Substitutions in a minibinder against Bm5851

The target is Bm5851, from Rhabditida.

Target sequence: MYRPLGARQKDISTRLMKPTCPDIRIKDVLHLVKNWNSAWEFNGDITVFDAGIAQYLLVDDRSHDVFFASLILGKPSLRCKLVNNEPKDVLDEEAENTFNLVGENETLEEERKEIDHLKTVLSRKGYRFIDV

Starting binder sequence: HLTPPEELSALAAEARAIYDRYARASPEDAAELKRRLGRIRDRLEEVAEEGGPDAERRYEEVLDELSEVAGEAFHENLRRRRAAERQQQ

Computed backbone of the complex, before any changes:
Amino acid sequence: MYRPLGARQKDISTRLMKPTCPDIRIKDVLHLVKNWNSAWEFNGDITVFDAGIAQYLLVDDRSHDVFFASLILGKPSLRCKLVNNEPKDVLDEEAENTFNLVGENETLEEERKEIDHLKTVLSRKGYRFIDV
Amino acid sequence: HLTPPEELSALAAEARAIYDRYARASPEDAAELKRRLGRIRDRLEEVAEEGGPDAERRYEEVLDELSEVAGEAFHENLRRRRAAERQQQ
């Protein structure tokens, strides 16, 4: 047996993925939305921790960016790597689940309409945002 | 005996019972319960794949129902583990 190893990969429904960081890097998300190729290249960069049936926790910033871009684009699933490292922080589902849009105040005028659209799409999916 | 959608519902009930125990489990017991949950997940996927459109629909409903239960159990277990660690410093 000479199969390499590393993390297993699996197609996972985006409905089962949960953010673990309250920051949405909005310009990075916009960039991914605009440059999303239906190619696999972004799917290979998603790492999740398997927390049991029907719950997969995003573990790093890049995975979060791709996840939010996928929600905006309406992707039903993503090819993810499963990792054994439990995230250090987990969002409190009972607390105010309000996300910070990092980088929004540094956007160009022409980007603002696109970002407002992204916020509208995410709000329809249940994400709330800090307005400070 | 059971249709694929009925088997999916029975597997979901099994998973709920395991999550009820998982929420309060020691690290050793939690690891075993998670392995059991993994086997149930594999069986759910098998039944859904083989069972046609009605099974696929029921499978999606089961995943939605279990997502909330799993999240509550995981967060409670994590909360208890971190509290126990703080008491032992």
């Amino acid at each position: 047996m000479y199969r390499p190893l590393g993390a297993r990969q699996k197609d996972i429904s985006t409905r089962l993925m949960k953010p673990t960081c309250p920051d949405i890097r909005i310009k990075d998300v916009l960039h991914l939305v605009k440059n999303w190729n239906s190619a696999w290249e972004f799917n290979g960069d998603i790492t999740v921790f398997d927390a049991g049936i029907a719950q997969y926790l995003l573990v790093d910033d890049r995975s979060h960016d791709v996840f939010f871009a996928s929600l905006i684009l309406g992707k039903p699933s993503l090819r993810c790597k499963l990792v054994n490292n439990e995230p250090k922080d987990v969002l409190d589902e009972e607390a105010e689940n309000t996300f910070n849009l990092v980088g929004e105040n540094e956007t160009l005028e022409e980007e603002r309409k696109e970002i407002d659209h992204l916020k509208t799409v995410l709000s329809r999916k249940g994400y709330r945002f800090i307005d400070v | 005996h059971l249709t694929p959608p009925e088997e999916l519902s029975a597997l979901a009930a099994e998973a709920r019972a395991i999550y009820d125990r998982y929420a309060r489990a020691s690290p050793e017991d939690a690891a075993e319960l998670k392995r059991r949950l993994g086997r149930i997940r594999d069986r759910l996927e098998e039944v859904a794949e083989e069972g046609g459109p009605d099974a696929e629909r029921r499978y999606e409903e089961v995943l939605d129902e279990l997502s909330e239960v799993a999240g509550e159990a995981f967060h409670e277990n994590l909360r208890r583990r971190r509290a126990a660690e703080r008491q032992q410093q």

All structures and effects on binding described here are computed by a predictive model, and none has been measured in a laboratory.

The binder mutant Y19W/E45W has lower predicted affinity than the starting design, which serves as the reference until a mutant improves on it. In the reference, binder Y19 on helix 1 hydrogen bonds to the backbone of target I53, and binder E45 on helix 2 forms a salt bridge with target K10. Tryptophan offers neither the hydroxyl nor the negative charge, a plausible cost, although the mutant's placement is too uncertain to confirm it.

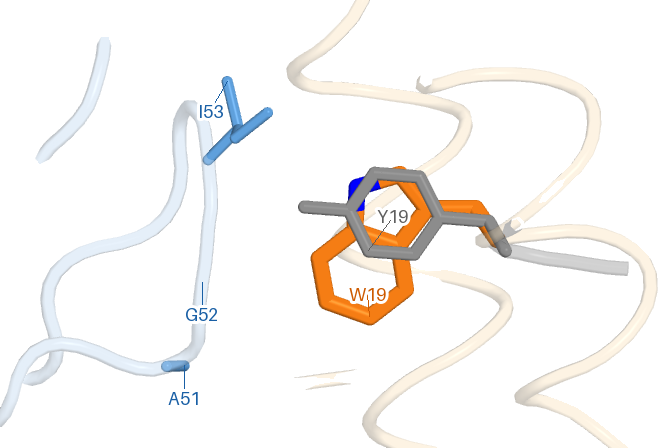
Y19W beside target A51, G52 and I53, with the old side chain in gray, the new one in orange and target residues in blue. Dashes in these pictures mark polar contacts in a single prediction; some don't hold up in repeat predictions, and the text doesn't count them.

With E45G/R81W, the modelled interaction gets weaker. The substitutions remove the charges that pair with target K10 and, from binder helix 3, with target E86. Glycine may also loosen helix 2. No reliable bound arrangement emerges, and the cost cannot be divided between the sites.

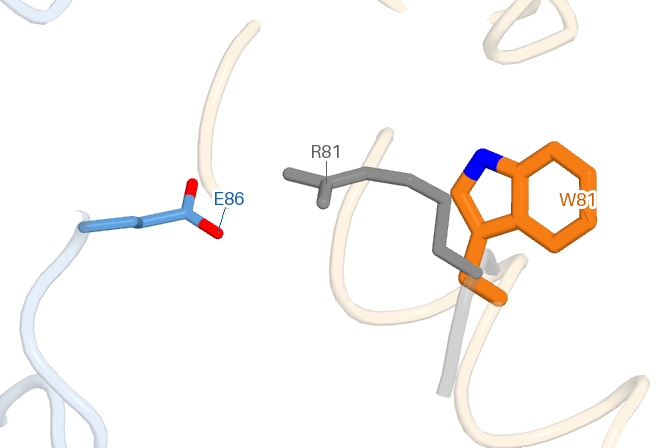
R81W near target E86, with the mutant laid onto the reference pose.

E60Q/D64Y is computed to be unfavorable. On helix 3 of the reference, D64 forms a salt bridge with target R15, which binder E60 only grazes. Neutralizing both acids probably leaves that arginine without a charged partner, though the new side chains cannot be located with confidence.

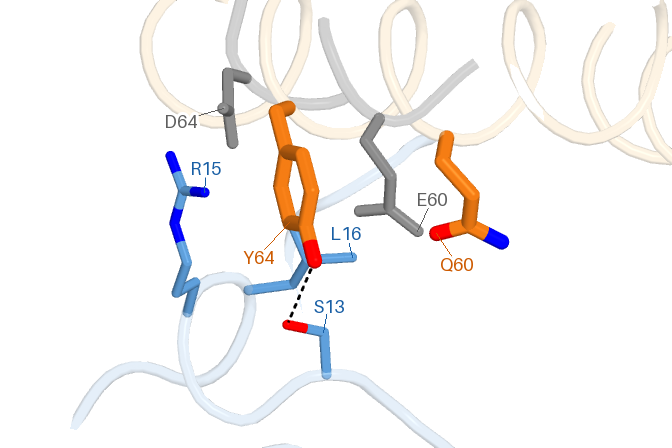
E60Q and D64Y with target S13, R15 and L16.

Predicted affinity is far lower for E45Y/F74E. Binder F74 on helix 3 rests against target F49, A51, L57 and E86. A glutamate there would bring a charge into a largely nonpolar patch, next to another acid, while E45Y gives up the salt bridge to target K10. This reasoning rests on the reference, since the mutant's binding geometry is unresolved.

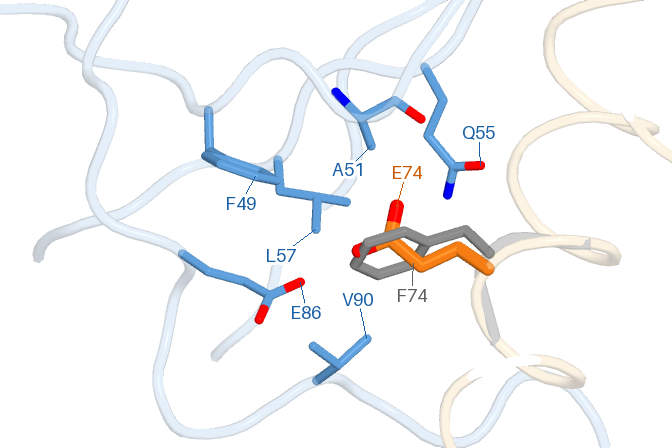
F74E superimposed on the reference pose, among target F49, A51, Q55, L57, E86 and V90.

Y19F/F74P weakens the modelled interaction. Phenylalanine lacks the hydroxyl that binder Y19 directs at the backbone of target I53, and proline removes the aromatic ring at position 74 and may bend helix 3. Either could matter, and the predicted complex is too doubtful to say which.

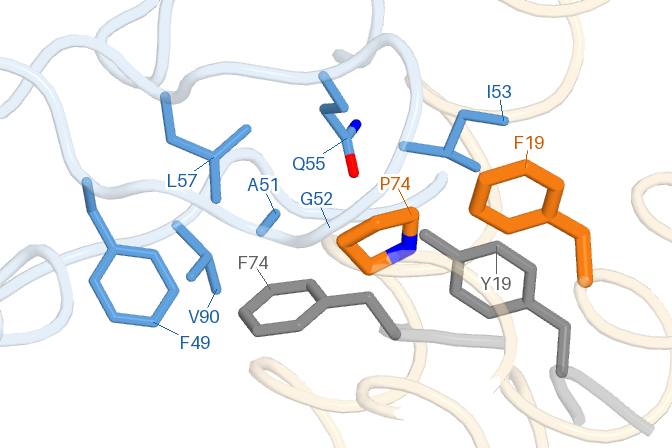
Y19F and F74P with target F49, A51, G52, I53, Q55, L57 and V90.

E45D/L63S is computed to be strongly unfavorable. The acid facing target K10 becomes shorter, and binder L63, which lies against target L16, becomes small and polar. Losing that hydrophobic contact is a reasonable explanation, but there is no dependable structure of the mutant complex to check it against.

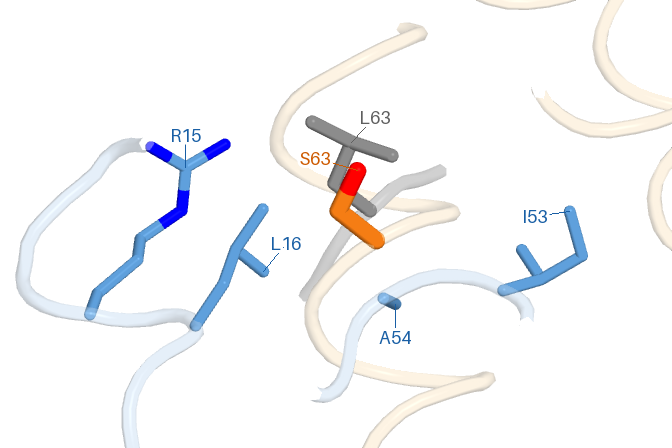
L63S beside target R15, L16, I53 and A54.

F74L/R79H leaves predicted affinity about the same, and the reference stays. Of the patch that binder F74 covers, leucine retains only target L57, while H79 brushes target E93 where arginine had no lasting contact. The hydrogen bond from binder R41 to target Y56 also disappears, as does the contact of binder L63 with target L16. These losses do not explain the neutral result, though a nonpolar residue at 74 may preserve enough of the fit.

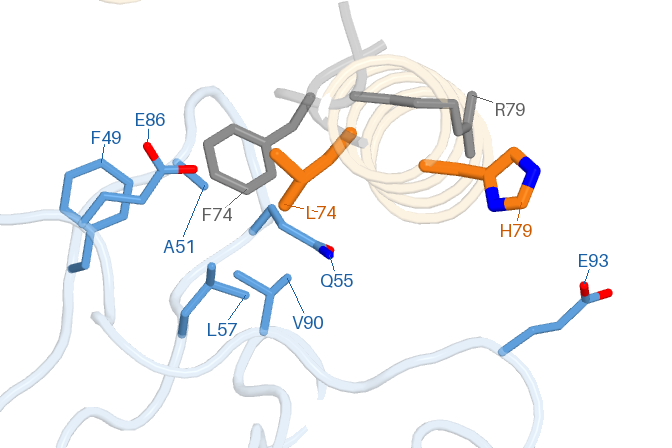
F74L and R79H with target F49, A51, Q55, L57, E86, V90 and E93.

The modelled interaction gets weaker with L63W/H75R. In the reference, L63 meets target L16 and H75 lies against target V90 and E93. Both replacements are larger and may fit poorly, even though arginine could in principle pair with the glutamate. Where they actually settle remains unclear.

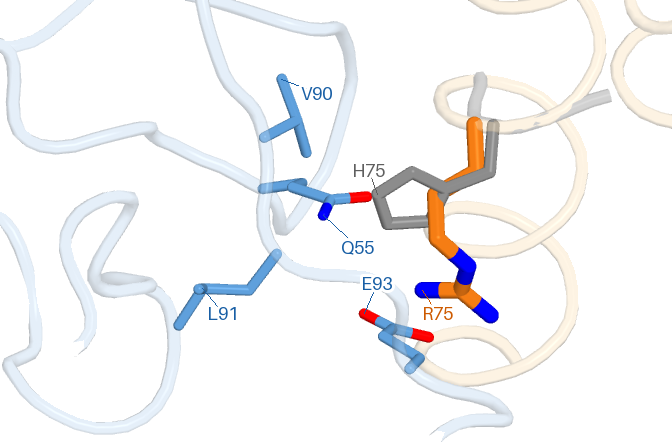
H75R overlaid on the reference pose, near target Q55, V90, L91 and E93.

E45D/A48V is computed to be roughly neutral and is not kept. Binder D45 loses the salt bridge to target K10, position 48 has no steady contact as either residue, and binder R41 comes near the like charge of target R8. The bridge therefore appears dispensable, which points to L63S as the likelier source of the large loss in E45D/L63S.

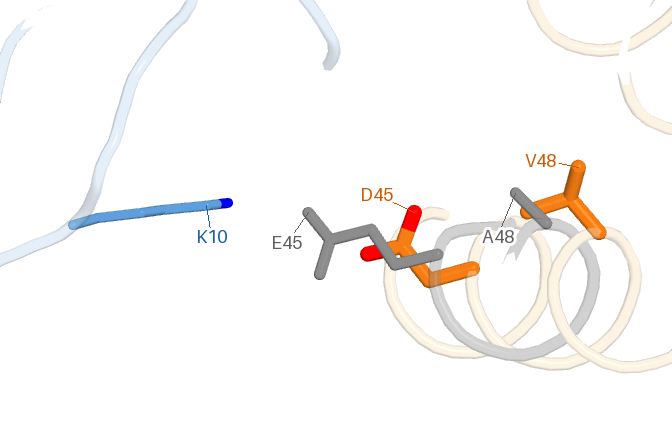
E45D and A48V with target K10.

R41K/F74Y gives far higher predicted affinity and becomes the reference. Binder K41 does what arginine did, forming a salt bridge with target D50, touching target I53 and hydrogen bonding to target Y56, still close to the positive charge of target K10. Binder Y74 keeps the ring contacts with target F49, A51, L57 and E86 and adds a hydrogen bond to that glutamate. Nearby, binder L63 gains target A54 and binder H75 loses target V90. A hydroxyl suits an acid at the edge of a nonpolar patch and is the most visible explanation, but neither substitution is tested alone.

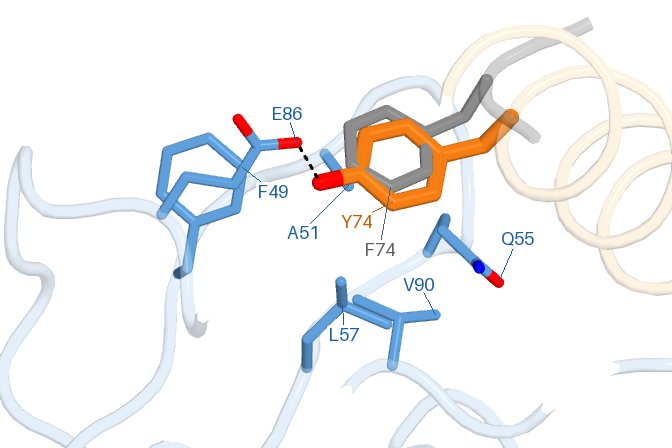
F74Y among target F49, A51, Q55, L57, E86 and V90.

Against this reference, Y19W/A70Q is computed to be unfavorable. Binder W19 touches target G52 but gives up the hydrogen bond to the backbone of target I53. Where A70 made only slight contact, Q70 lies along target G52, A54 and Q55 and hydrogen bonds to the backbone of target I53 and A54. Meanwhile, binder L63 and S67 lose their hold on target A54. The larger side chains may gain contacts at the expense of better ones.

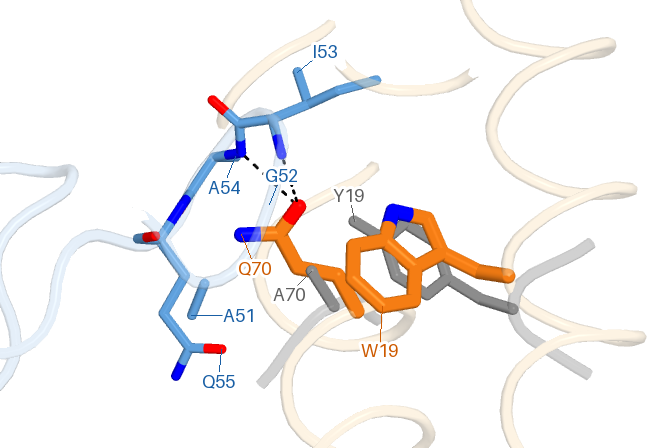
Y19W and A70Q around target A51, G52, I53, A54 and Q55.

For A15E/R81M, the modelled interaction is much weaker. Binder A15 on helix 1 sits just within reach of target I53, so glutamate would probably crowd a charge against a hydrophobic side chain. Methionine at 81 cannot keep the salt bridge to target E86. Both explanations are tentative, because the mutant has no trustworthy placement.

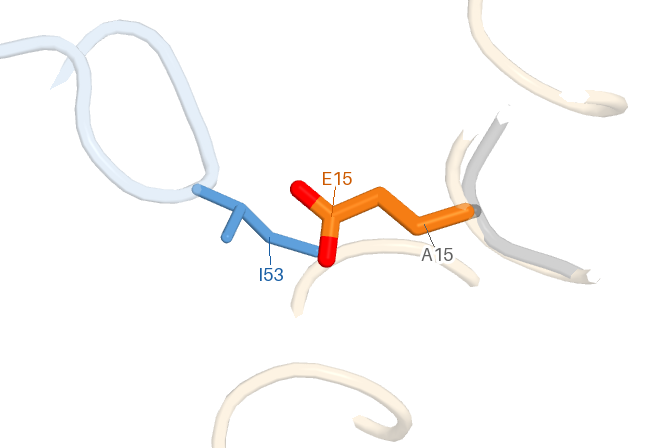
A15E near target I53, with the mutant set onto the reference pose.

A70T/E72R has higher predicted affinity, and both substitutions are carried forward. Alanine at 70 only skims target I53 and Q55, whereas threonine fits against both and target G52, and hydrogen bonds to the backbone of target I53. Binder S67 gains a backbone hydrogen bond with target Q55, and binder H75 exchanges target L91 and E93 for V90. Position 72 has no steady contact before or after, so T70 looks the likelier contributor, although the charge reversal could act at a distance on the target's acidic loop.

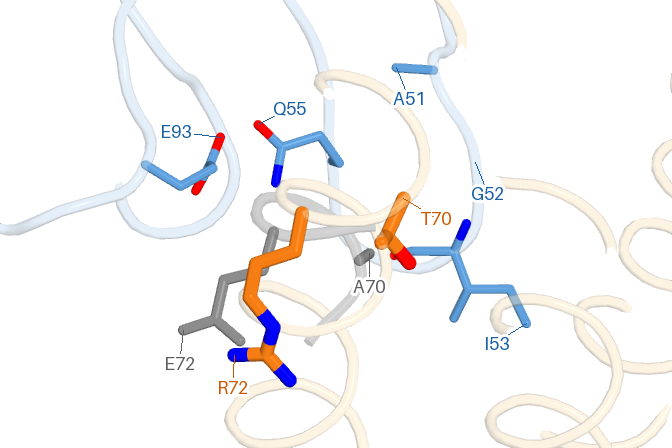
A70T and E72R with target A51, G52, I53, Q55 and E93.

The modelled interaction is essentially unchanged by Y19I/R82W, which is not retained. Binder I19 replaces the hydrogen bond to target I53 with nonpolar contact, and W82 only grazes target K88, whose backbone R82 had bonded. Binder Y22 and K34 gain hydrogen bonds to the backbone of target A51 and D50, respectively, while binder I40 and L44 lose target I53 and binder K41 loses target Y56. The gains and losses may roughly cancel.

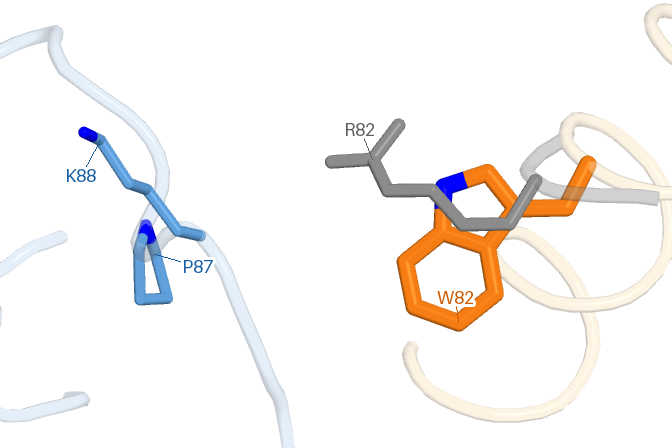
R82W beside target P87 and K88.

K34Y/L78E lowers predicted affinity. Binder Y34 hydrogen bonds to the backbone of target D50, which lysine touched only lightly. At position 78, a leucine resting against target D89 becomes a glutamate close to target E86. Repulsion from this acidic stretch probably outweighs the added hydrogen bond.

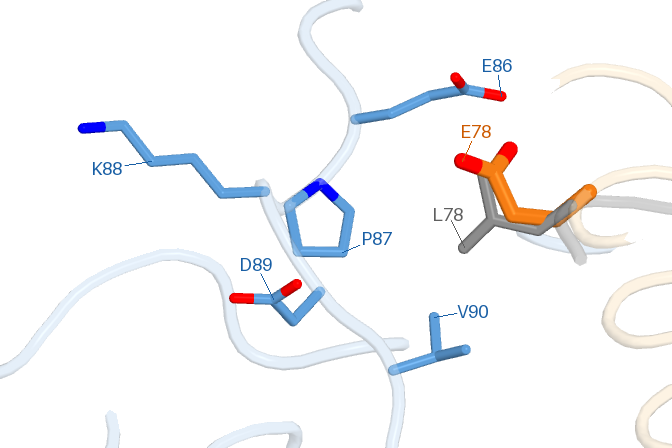
L78E with target E86, P87, K88, D89 and V90.

L44P/R72L is computed to be unfavorable. Proline loses the contact that binder L44 makes with target I53, and binder K41, a turn away, lets go of target I53 and Y56. That pattern suggests a distortion of helix 2. Binder L72 reaches target E94 where arginine had no steady partner, but a leucine is likely to gain little from an acid.

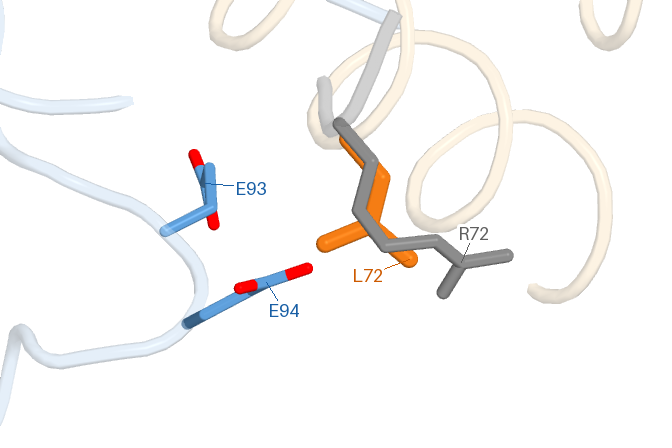
R72L near target E93 and E94.

With T70A/L78R, predicted affinity stays about level, so the reference holds. Returning to alanine at 70 sacrifices the close fit and the hydrogen bond to target I53. Binder R78 trades leucine's contact with target D89 for a salt bridge to target E86, hydrogen bonds to the backbone of target P87 and K88, and contact with target V90, while binder R82 loses its bond to target K88. A gain at 78 may be offsetting a loss at 70, consistent with this loop preferring a positive partner.

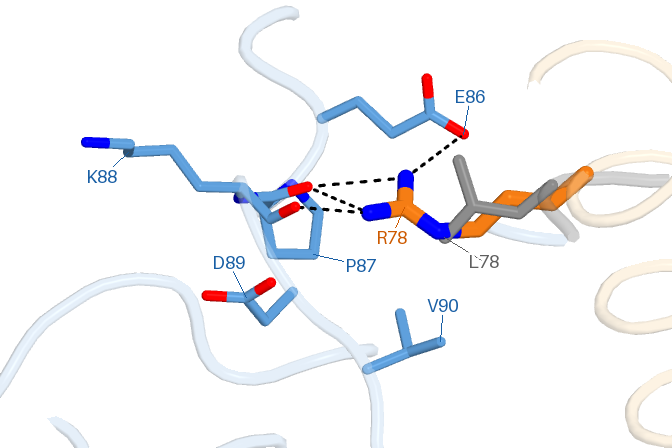
L78R alongside target E86, P87, K88, D89 and V90.

E68P/G71N strengthens the modelled interaction and becomes the reference. Binder G71 hardly reaches target Q55 and E93, whereas asparagine lies against target K18 and Q55 and hydrogen bonds to target E96. An amide suits this polar surface of mixed charge. Binder H75 regains target E93, although binder S67 loses its bond with target Q55 and binder Y74 loses target F49 and V90. Position 68 has no steady contact either way, so N71 is the more evident cause, but an effect of proline on the shape of helix 3 cannot be excluded.

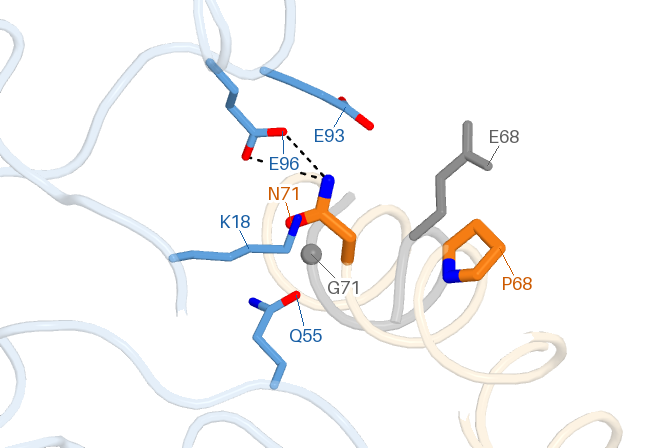
E68P and G71N with target K18, Q55, E93 and E96.

L37Y/L63Y has far lower predicted affinity. Binder Y37 presses against target G52 and I53, where leucine made only marginal contact, and Y63 keeps target L16 but exchanges target A54 for R15. Binder I40 and K41 lose target I53, and binder T70 loses target G52. The bulky rings may be displacing their neighbors from this target loop, though their separate effects are unknown.

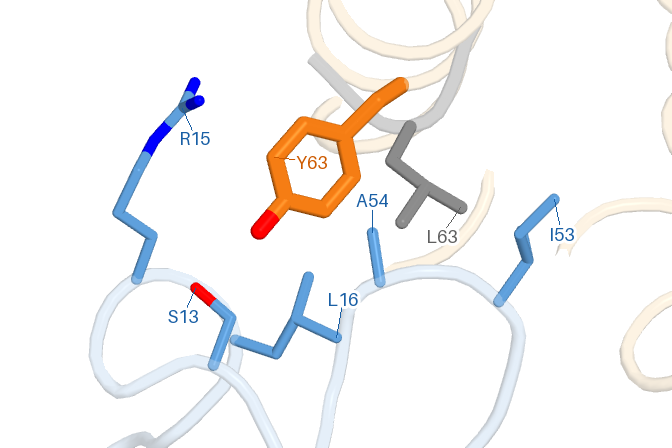
L63Y among target S13, R15, L16, I53 and A54.

The best design overall carries R41K/E68P/A70T/G71N/E72R/F74Y. Its interface is modelled with confidence, and its predicted affinity is far higher than that of the starting design.

Final binder sequence: HLTPPEELSALAAEARAIYDRYARASPEDAAELKRRLGRIKDRLEEVAEEGGPDAERRYEEVLDELSPVTNRAYHENLRRRRAAERQQQ

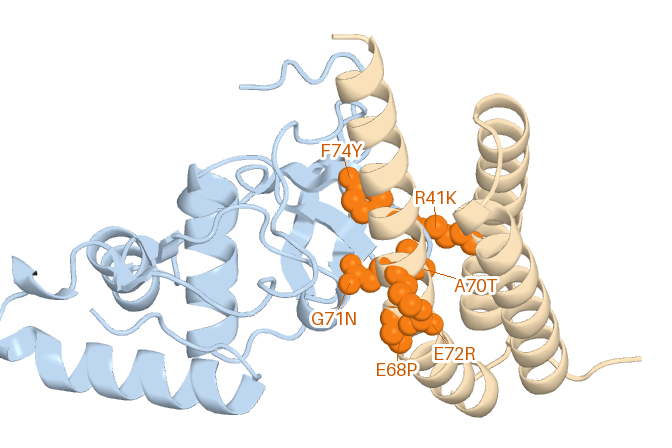
The whole final complex, with the target in pale blue, the binder in pale orange and side chains that differ from the start as orange spheres.

The predictions favor a binder that encloses target I53 with aliphatic side chains at 40, 44 and 66 and hydrogen bonds to its backbone through Y19 and a compact T70. Isoleucine at 19 appears tolerable. Beside this core, they favor a positive residue at 41 for target D50, leucine at 63 for target L16 and A54, and acids at 60 and 64 for target R15. The salt bridge from binder E45 to target K10 seems less important.

Farther along helix 3, the favored design has tyrosine at 74, its ring against target A51 and L57 and its hydroxyl toward target E86, which also pairs with binder R81. The polar binder residues N71 and H75 hydrogen bond to target E96. Arginine at 78 makes promising contacts but is untested alongside T70.

Because the substitutions come in pairs, the cautions are inferences. The predictions argue against acids at binder positions 15, 74 and 78, serine or a large aromatic at 63, tryptophan at 19, tyrosine at 37, and removing the charges that face target R15 and E86. They also disfavor proline at the contact positions 44 and 74, although it is accommodated at 68, which makes no steady contact with the target.